Tuning a nanobody against a frog NTR domain-containing protein

A histidine sits on a strand beside a valine and a threonine, offering a binder a ring to lean against on an otherwise largely polar site. It belongs to an NTR domain-containing protein from Engystomops pustulosus, the target of this nanobody (VHH). All structures and outcomes here came from a prediction model and its scoring of the interface, with nothing measured in a lab.

Target sequence, possibly one domain of the protein: MCKNCHPAEIQCRVFYGGPDKSILISTLCSGAVCQCAEGSCPTRRRSVDLKEDRRQFACYSPRVVFGYRVTVVDTRKEEAFTVYTVHINEVLQKHADEKIRAGETRYFYQRSSCKMQLSNNKEYLIMGQDGQTKDQEGRMRYLLESNSWVEELAGPQVCKATRNRNACNEMTNFIDDYREHGCKV

Starting nanobody: EVQLLESGGGLVQAGDSLRLSCAASGRTSSILATGWFRQAPGKEREFVAAISVVGGRTYYADSVKGRFTISRDNAKNTVYLQMNSLKPEDTAIYYCAASTTAYLDEIKREDYYQYWGQGTQVTVSS

The two are predicted to dock like this:
């Protein structure tokens, strides 16, 4: 995210490489070279050892504008970005991507300089606070940054172990409650 | 909760074809994968085939590749196992199973699946 730009007065330099040079980073800056603050990189969480509160993040830090269960089906590098192709397993909350449905494909972008890496064929909970990143055709381009919740969900085999029972119950209870009630208590 | 009902089992001769059906009811929108397992007398239950909602990907045990085809009819909430060129070794009780997760690397494992049918007998005579 570019923090040194005023949208009306500053233009961002377009990142090099990849066929999708039209990807807009969440802030459009006129007439300036964008500088992204440190900490713009996402981190991968794991349900089995999660220490952070999912509800606090989703609802109060500030409220996320989307929440999906996804499976990563492909990973591709485009010079400035690692691009994850995901299958949407379940839509828990949506805002600006009004046409999203379970079964559809979306693309999540991570700056190549970031160390996080998602694994193909694993399921993740992704929640985010930036619903404004779109391409020139108005299609959502999901940018993963430090304000993204990216959590590797625990699978059925992992959840059979007694030591993981509480973590798996908390994972399942949050997802079930969020599906039903969102941020309402 | 999800309930699964298998049908289509029976007695056939070697070389014949048979189509099994697995009809799902209840919270069917939560199903992300459906699999078939089989258990012959005196043997452990083994994976046969699975289909995932992720890209419609299909998975097969080596012993059935090229002979069996798994498919899904979303409008009917039904998964089919088309079994061609049946052999006496295919004789077993066939179980349908469903999972609410999409951890594709684990899809061949029994513990991947939370819901199970009661099974349908397939007998292939020489």
């Amino acid at each position: 995210m570019c923090k040194n730009c005023h949208p009306a007065e500053i233009q961002c330099r377009v990142f090099y490489g990849g066929p999708d040079k039209s990807i807009l980073i969440s802030t459009l800056c006129s007439g300036a070279v964008c500088q992204c603050a440190e900490g713009s990189c996402p981190t991968r969480r794991r349900s089995v050892d999660l220490k952070e509160d999912r509800r606090q993040f989703a609802c109060y830090s500030p409220r996320v504008v989307f929440g999906y269960r996804v499976t990563v089906v492909d990973t591709r590098k485009e010079e400035a970005f690692t691009v994850y192709t995901v299958h949407i397993n379940e839509v828990l909350q949506k805002h600006a991507d009004e046409k999203i449905r379970a079964g559809e494909t979306r693309y999540f972008y991570q700056r190549s300089s970031c160390k996080m890496q998602l694994s193909n064929n694993k399921e993740y909970l992704i929640m985010g606070q930036d619903g404004q990143t779109k391409d020139q055709e108005g299609r959502m381009r999901y940018l993963l940054e430090s304000n993204s919740w990216v959590e590797e969900l625990a699978g059925p085999q992992v959840c059979k172990a007694t030591r993981n029972r509480n973590a798996c119950n908390e994972m399942t209870n949050f997802i079930d409650d969020y599906r039903e009630h969102g941020c309402k208590v | 909760e999800v309930q699964l009902l298998e049908s289509g089992g029976g007695l056939v001769q070697a070389g014949d074809s048979l189509r099994l059906s697995c009809a799902a009811s209840g919270r069917t929108s939560s199903i992300l994968a459906t699999g078939w397992f089989r258990q012959a007398p005196g043997k452990e239950r083994e994976f046969v085939a699975a289909i995932s909602v992720v890209g419609g990907r299909t998975y097969y045990a080596d012993s059935v590749k090229g002979r069996f085809t798994i498919s899904r009819d979303n409008a009917k909430n039904t998964v089919y196992l088309q079994m061609n060129s049946l052999k006496p070794e295919d004789t077993a009780i066939y179980y349908c199973a469903a999972s609410t997760t999409a951890y594709l690397d684990e899809i061949k494992r029994e513990d991947y699946y939370q819901y199970w049918g009661q099974g349908t007998q397939v007998t292939v005579s020489s």

Numbering runs sequentially along each chain and follows no antibody scheme. At the start, the nanobody's CDR2 lay against the target's T71, V73 and H87. CDR3 made backbone hydrogen bonds with target residues R69, T71 and N121, and reached a helix carrying P156, Q157 and K160. Each mutant was built on the best design so far and compared with it.

The first mutant, V53->S + Y112->I, was inferior by the score. V53 in CDR2 had rested against the target's H87, while Y112 in CDR3 only grazed the target's P156. The model could not place the mutant confidently, so there were no new contacts to read. Serine may have offered the histidine ring too little nonpolar surface, but either replacement could have been responsible.

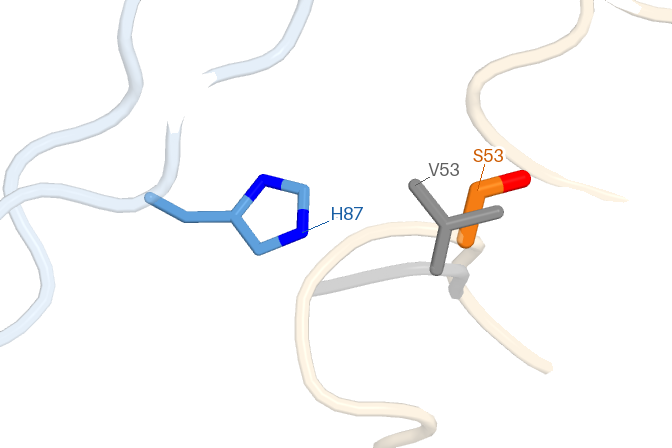
V53->S laid onto the earlier pose near target H87, with the old side chain gray, the new one orange and target residues blue. In every panel, a dashed line is a polar contact in that particular model; the description keeps to bonds found in a majority of the models.

D105->N in CDR3 also scored as inferior. The aspartate had only brushed the target's N121, and the mutant had no reliable pose. Asparagine keeps the shape and removes the charge, so the charge may have mattered, though such a faint contact does not explain how.

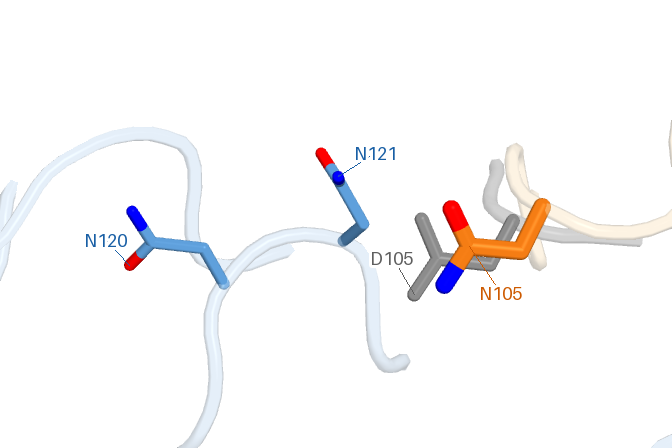
D105->N beside target N120 and N121.

A102->Q came out inferior to the starting design. This CDR3 alanine had hydrogen bonded to the target's T71 through its backbone, and with glutamine the placement became uncertain. Glutamine has the same backbone groups, so the likelier problem was fitting a longer side chain where the loop ran close to the target.

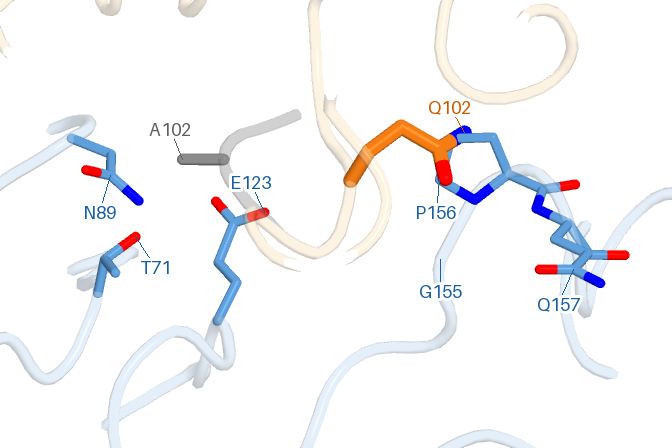
A102->Q laid onto the earlier pose, with target T71, N89, E123 and P156 among the residues drawn.

With L104->Y, the score was again inferior. The CDR3 leucine had lain against the target's N121, and their backbones shared a hydrogen bond. No trustworthy pose emerged for tyrosine, whose broad, rigid ring may have been hard to accommodate while keeping the two backbones paired.

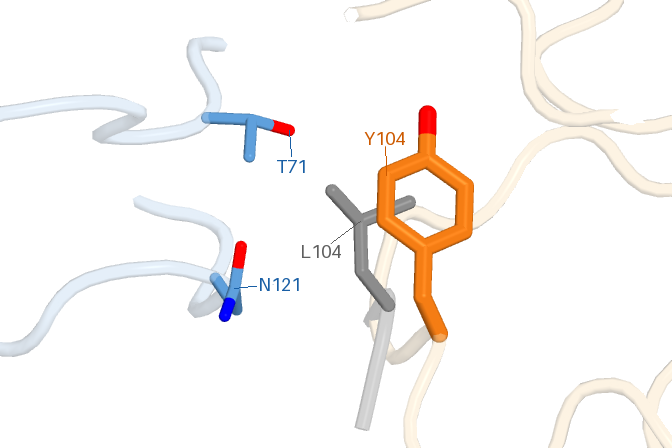
L104->Y next to target T71 and N121.

D111->Q, further along CDR3, was inferior by the score. D111 had formed a salt bridge with the target's K160, and the mutant could not be positioned with confidence. Neutral glutamine can accept a hydrogen bond from lysine but cannot offset its charge, which plausibly accounted for the loss.

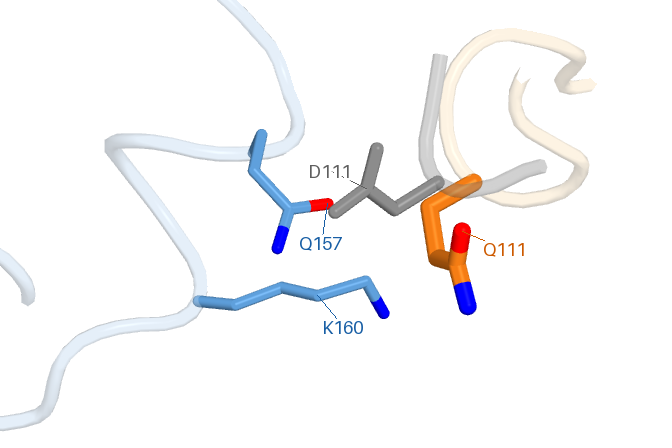
D111->Q near target Q157 and K160.

G55->L was superior by the score and became the best design so far. The CDR2 glycine had made no consistent contact, whereas leucine settled against the target's V73. Covering a valine with another nonpolar side chain shields both from water, a likely source of the gain. L55 was carried forward.

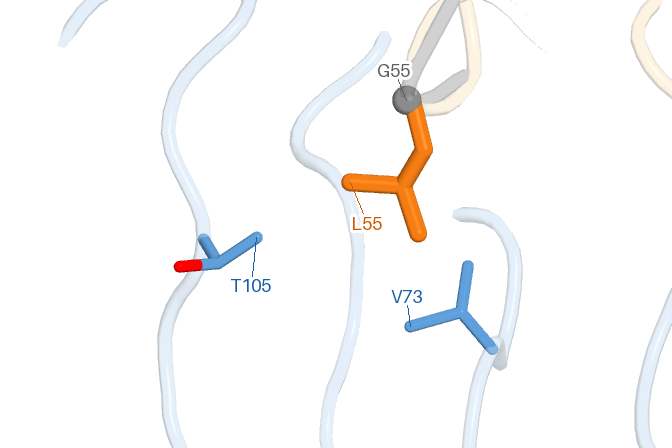
G55->L with target V73 and T105.

On that background, Y103->K proved far inferior. In the L55 design, this CDR3 tyrosine had spread across the target's E123, L153, A154, G155 and P156, hydrogen bonding to the backbone of L153 and A154. Lysine left the pose unresolved. A long, charged side chain may have suited this spot poorly, even with the acidic E123 nearby.

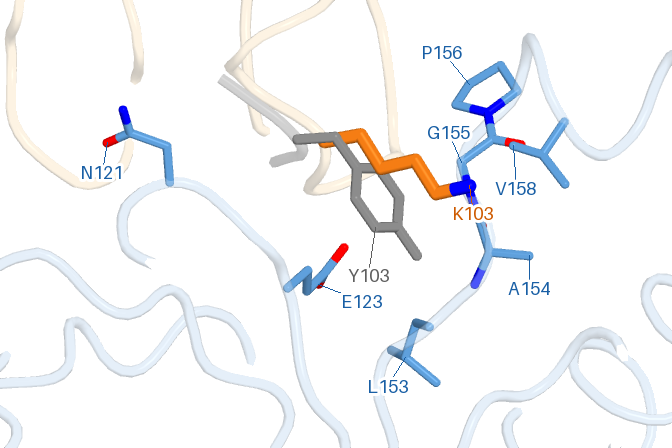
Y103->K laid onto the earlier pose, with target E123 and L153 through P156 among the residues drawn.

The score rated A102->L far inferior. Alanine had still been making its backbone hydrogen bond to the target's T71, and the leucine mutant had no dependable placement. A nonpolar side chain had now fared badly here along with a polar one, suggesting that size was the obstacle.

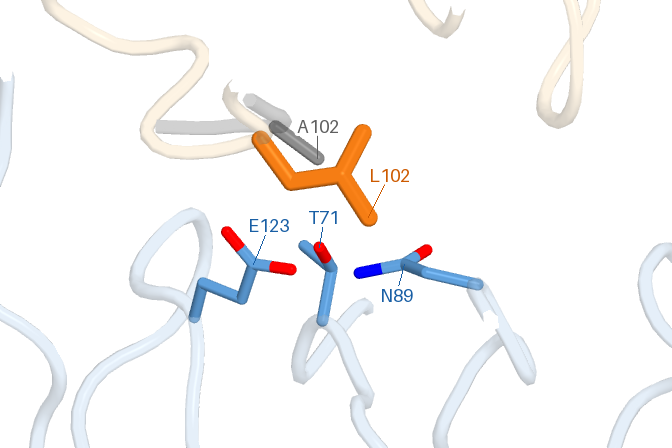
A102->L laid onto the earlier pose among target T71, N89 and E123.

A102->Q, repeated with L55 present, was far inferior as well. Once more a pose with the backbone bond to the target's T71 gave way to an uncertain one. The added CDR2 contact apparently could not compensate for a larger residue here.

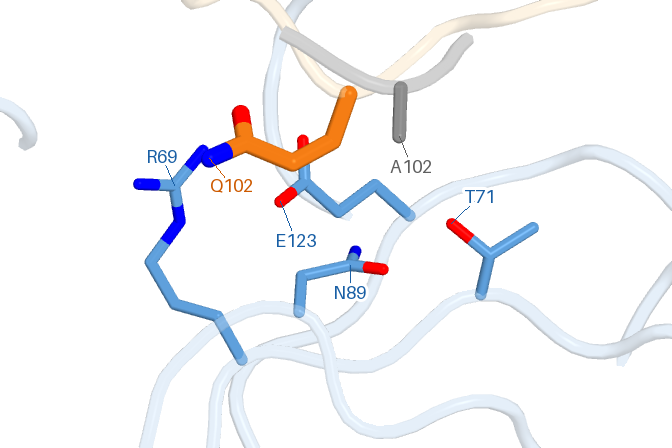
A102->Q laid onto the earlier pose among target R69, T71, N89 and E123.

L55->Y was about level by the score. Tyrosine kept leucine's contact with the target's V73, reached H87 and hydrogen bonded to T105. Elsewhere, nanobody T101 gained a hydrogen bond to target E123 and nanobody Y112 met target P156, but nanobody R27 came close to the like-charged target R179. Repulsion may have offset the additions, or covering V73 may have been most of what this position could contribute. Leucine stayed.

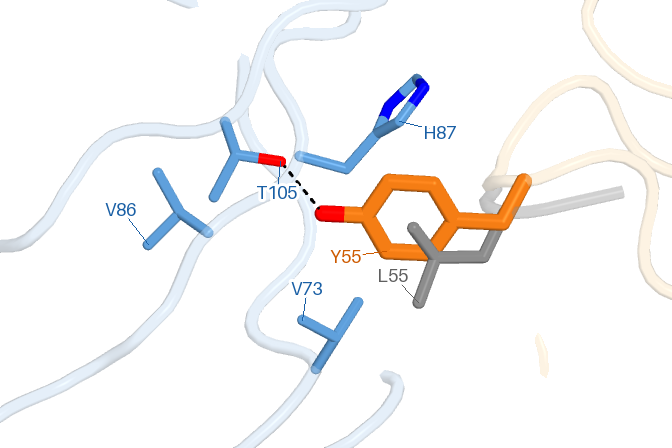
L55->Y with target V73, V86, H87 and T105.

V54->I in CDR2 was far inferior by the score. The valine had sat against the target's H87, and the model found no convincing pose with isoleucine. The two differ by only one methylene group, so this hinted at a snug fit with little spare room.

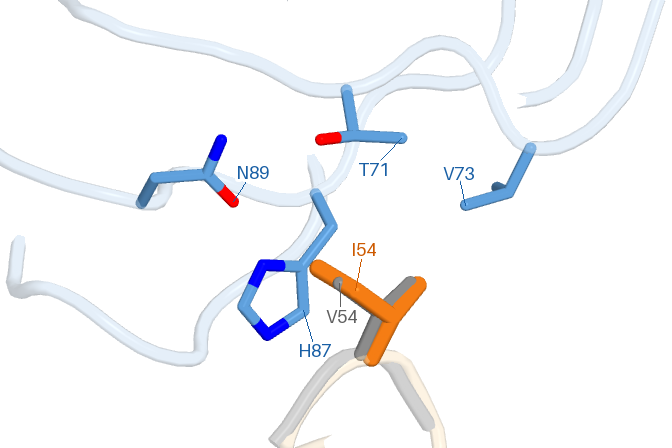
V54->I among target T71, V73, H87 and N89.

For T101->G in CDR3, the score was far inferior too. Threonine had pressed against the target's P156, and the glycine mutant's position was unclear. Glycine removes the side chain and loosens the backbone, either of which could have unsettled a stretch flanked by backbone hydrogen bonds to the target.

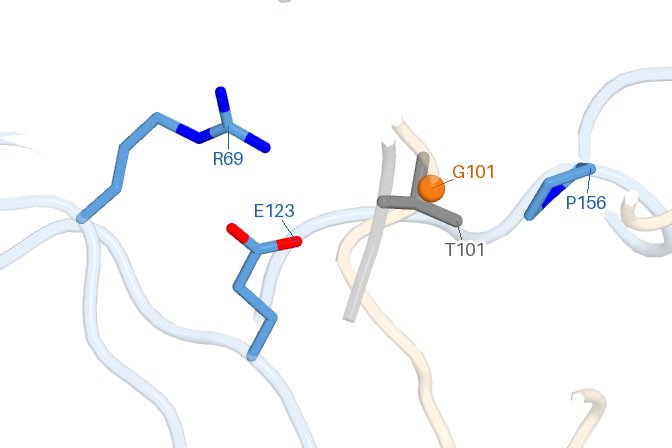
T101->G laid onto the earlier pose near target R69, E123 and P156.

Y103->N was far superior by the score and took over as the best design so far. Asparagine gave up tyrosine's contacts with the target's E123 and L153 through P156, and lay against K122 instead. The contacts alone do not explain why a smaller footprint did so much better. Taken with the lysine result, one reading is that a short, neutral side chain let CDR3 seat more comfortably than a bulky or long charged one.

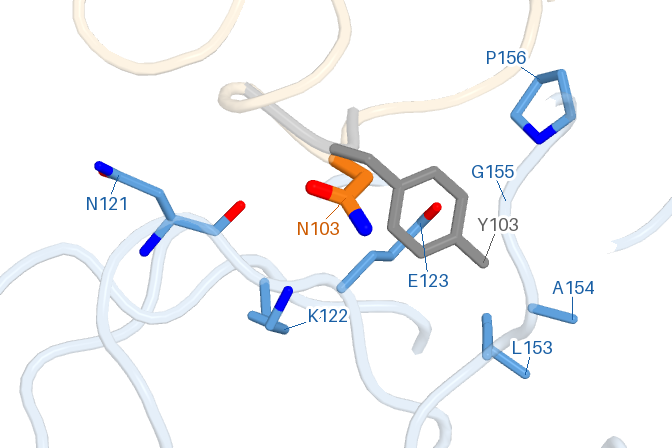
Y103->N with target K122, E123 and L153 through P156 among the residues drawn.

A33->S + R109->D scored as superior, and both replacements joined L55 and N103 in the best design so far. Position 33 in CDR1 had no persistent target contact before or after. In CDR3, R109 had been resting against the target's Q157, and aspartate kept that contact while adding a hydrogen bond. Nanobody N103 also gained a hydrogen bond to the backbone of target E123. An acid might suit a helix bearing K160 better than arginine does, but neither replacement was tested alone, so the credit belongs to the pair.

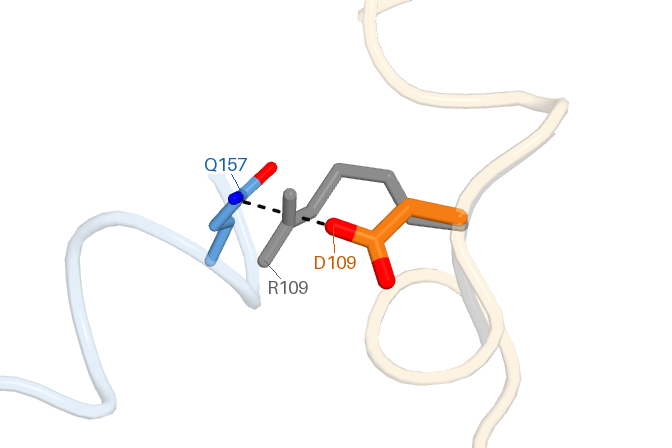
R109->D beside target Q157.

R57->K + L104->M turned out far inferior by the score. R57 in CDR2 had lain on the target's V73 and hydrogen bonded to N121, while lysine held no stable contact. M104 kept leucine's backbone bond and packing with N121 but lost the target's T71. Nanobody R27 was no longer close to target R179, yet any relief from repulsion was evidently insufficient. Arginine's flat, hydrogen bonding head and leucine's branch may each have mattered, and this mutant could not separate them.

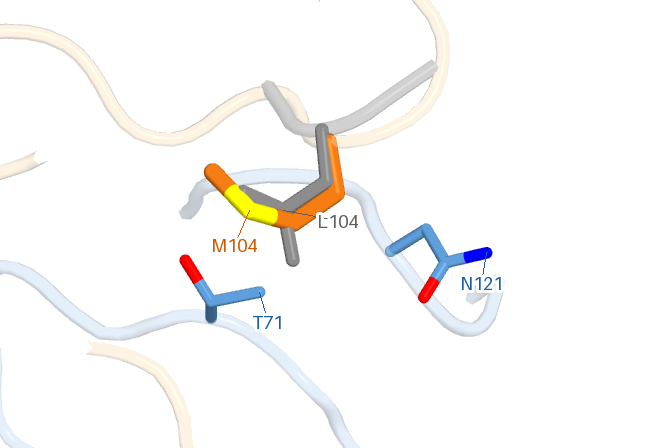
L104->M with target T71 and N121.

The best design overall carried A33->S + G55->L + Y103->N + R109->D. It was far superior to the start by the score, and its interface was predicted with confidence, although whether it really binds is unknown.

Final nanobody: EVQLLESGGGLVQAGDSLRLSCAASGRTSSILSTGWFRQAPGKEREFVAAISVVLGRTYYADSVKGRFTISRDNAKNTVYLQMNSLKPEDTAIYYCAASTTANLDEIKDEDYYQYWGQGTQVTVSS

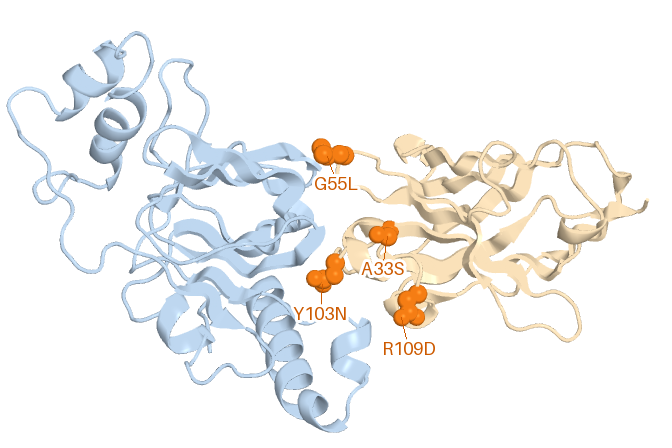
The final complex, with the target pale blue, the nanobody pale orange and side chains that differ from the start shown as orange spheres.

For this target, the predictions favor nonpolar CDR2 side chains over the strand surface: valine at nanobody position 54 against target T71 and H87, and leucine or tyrosine at 55 covering target V73. Nanobody V53, by target H87, and R57, spanning target V73 and N121, are reasonable to keep, though each was only changed as part of a pair.

In CDR3, they favor a loop that hydrogen bonds closely to target R69, T71, N121 and E123, with threonine at 101 against target P156, a small alanine at 102, a short, neutral asparagine at 103 and leucine at 104. Aspartate was preferred at 105 beside target N121 and at 111 opposite target K160, with less certain support at 109 by target Q157. The predictions argue against extra bulk at nanobody positions 54, 102 and 104, glycine at 101, lysine at 103, and neutralizing D105 or D111.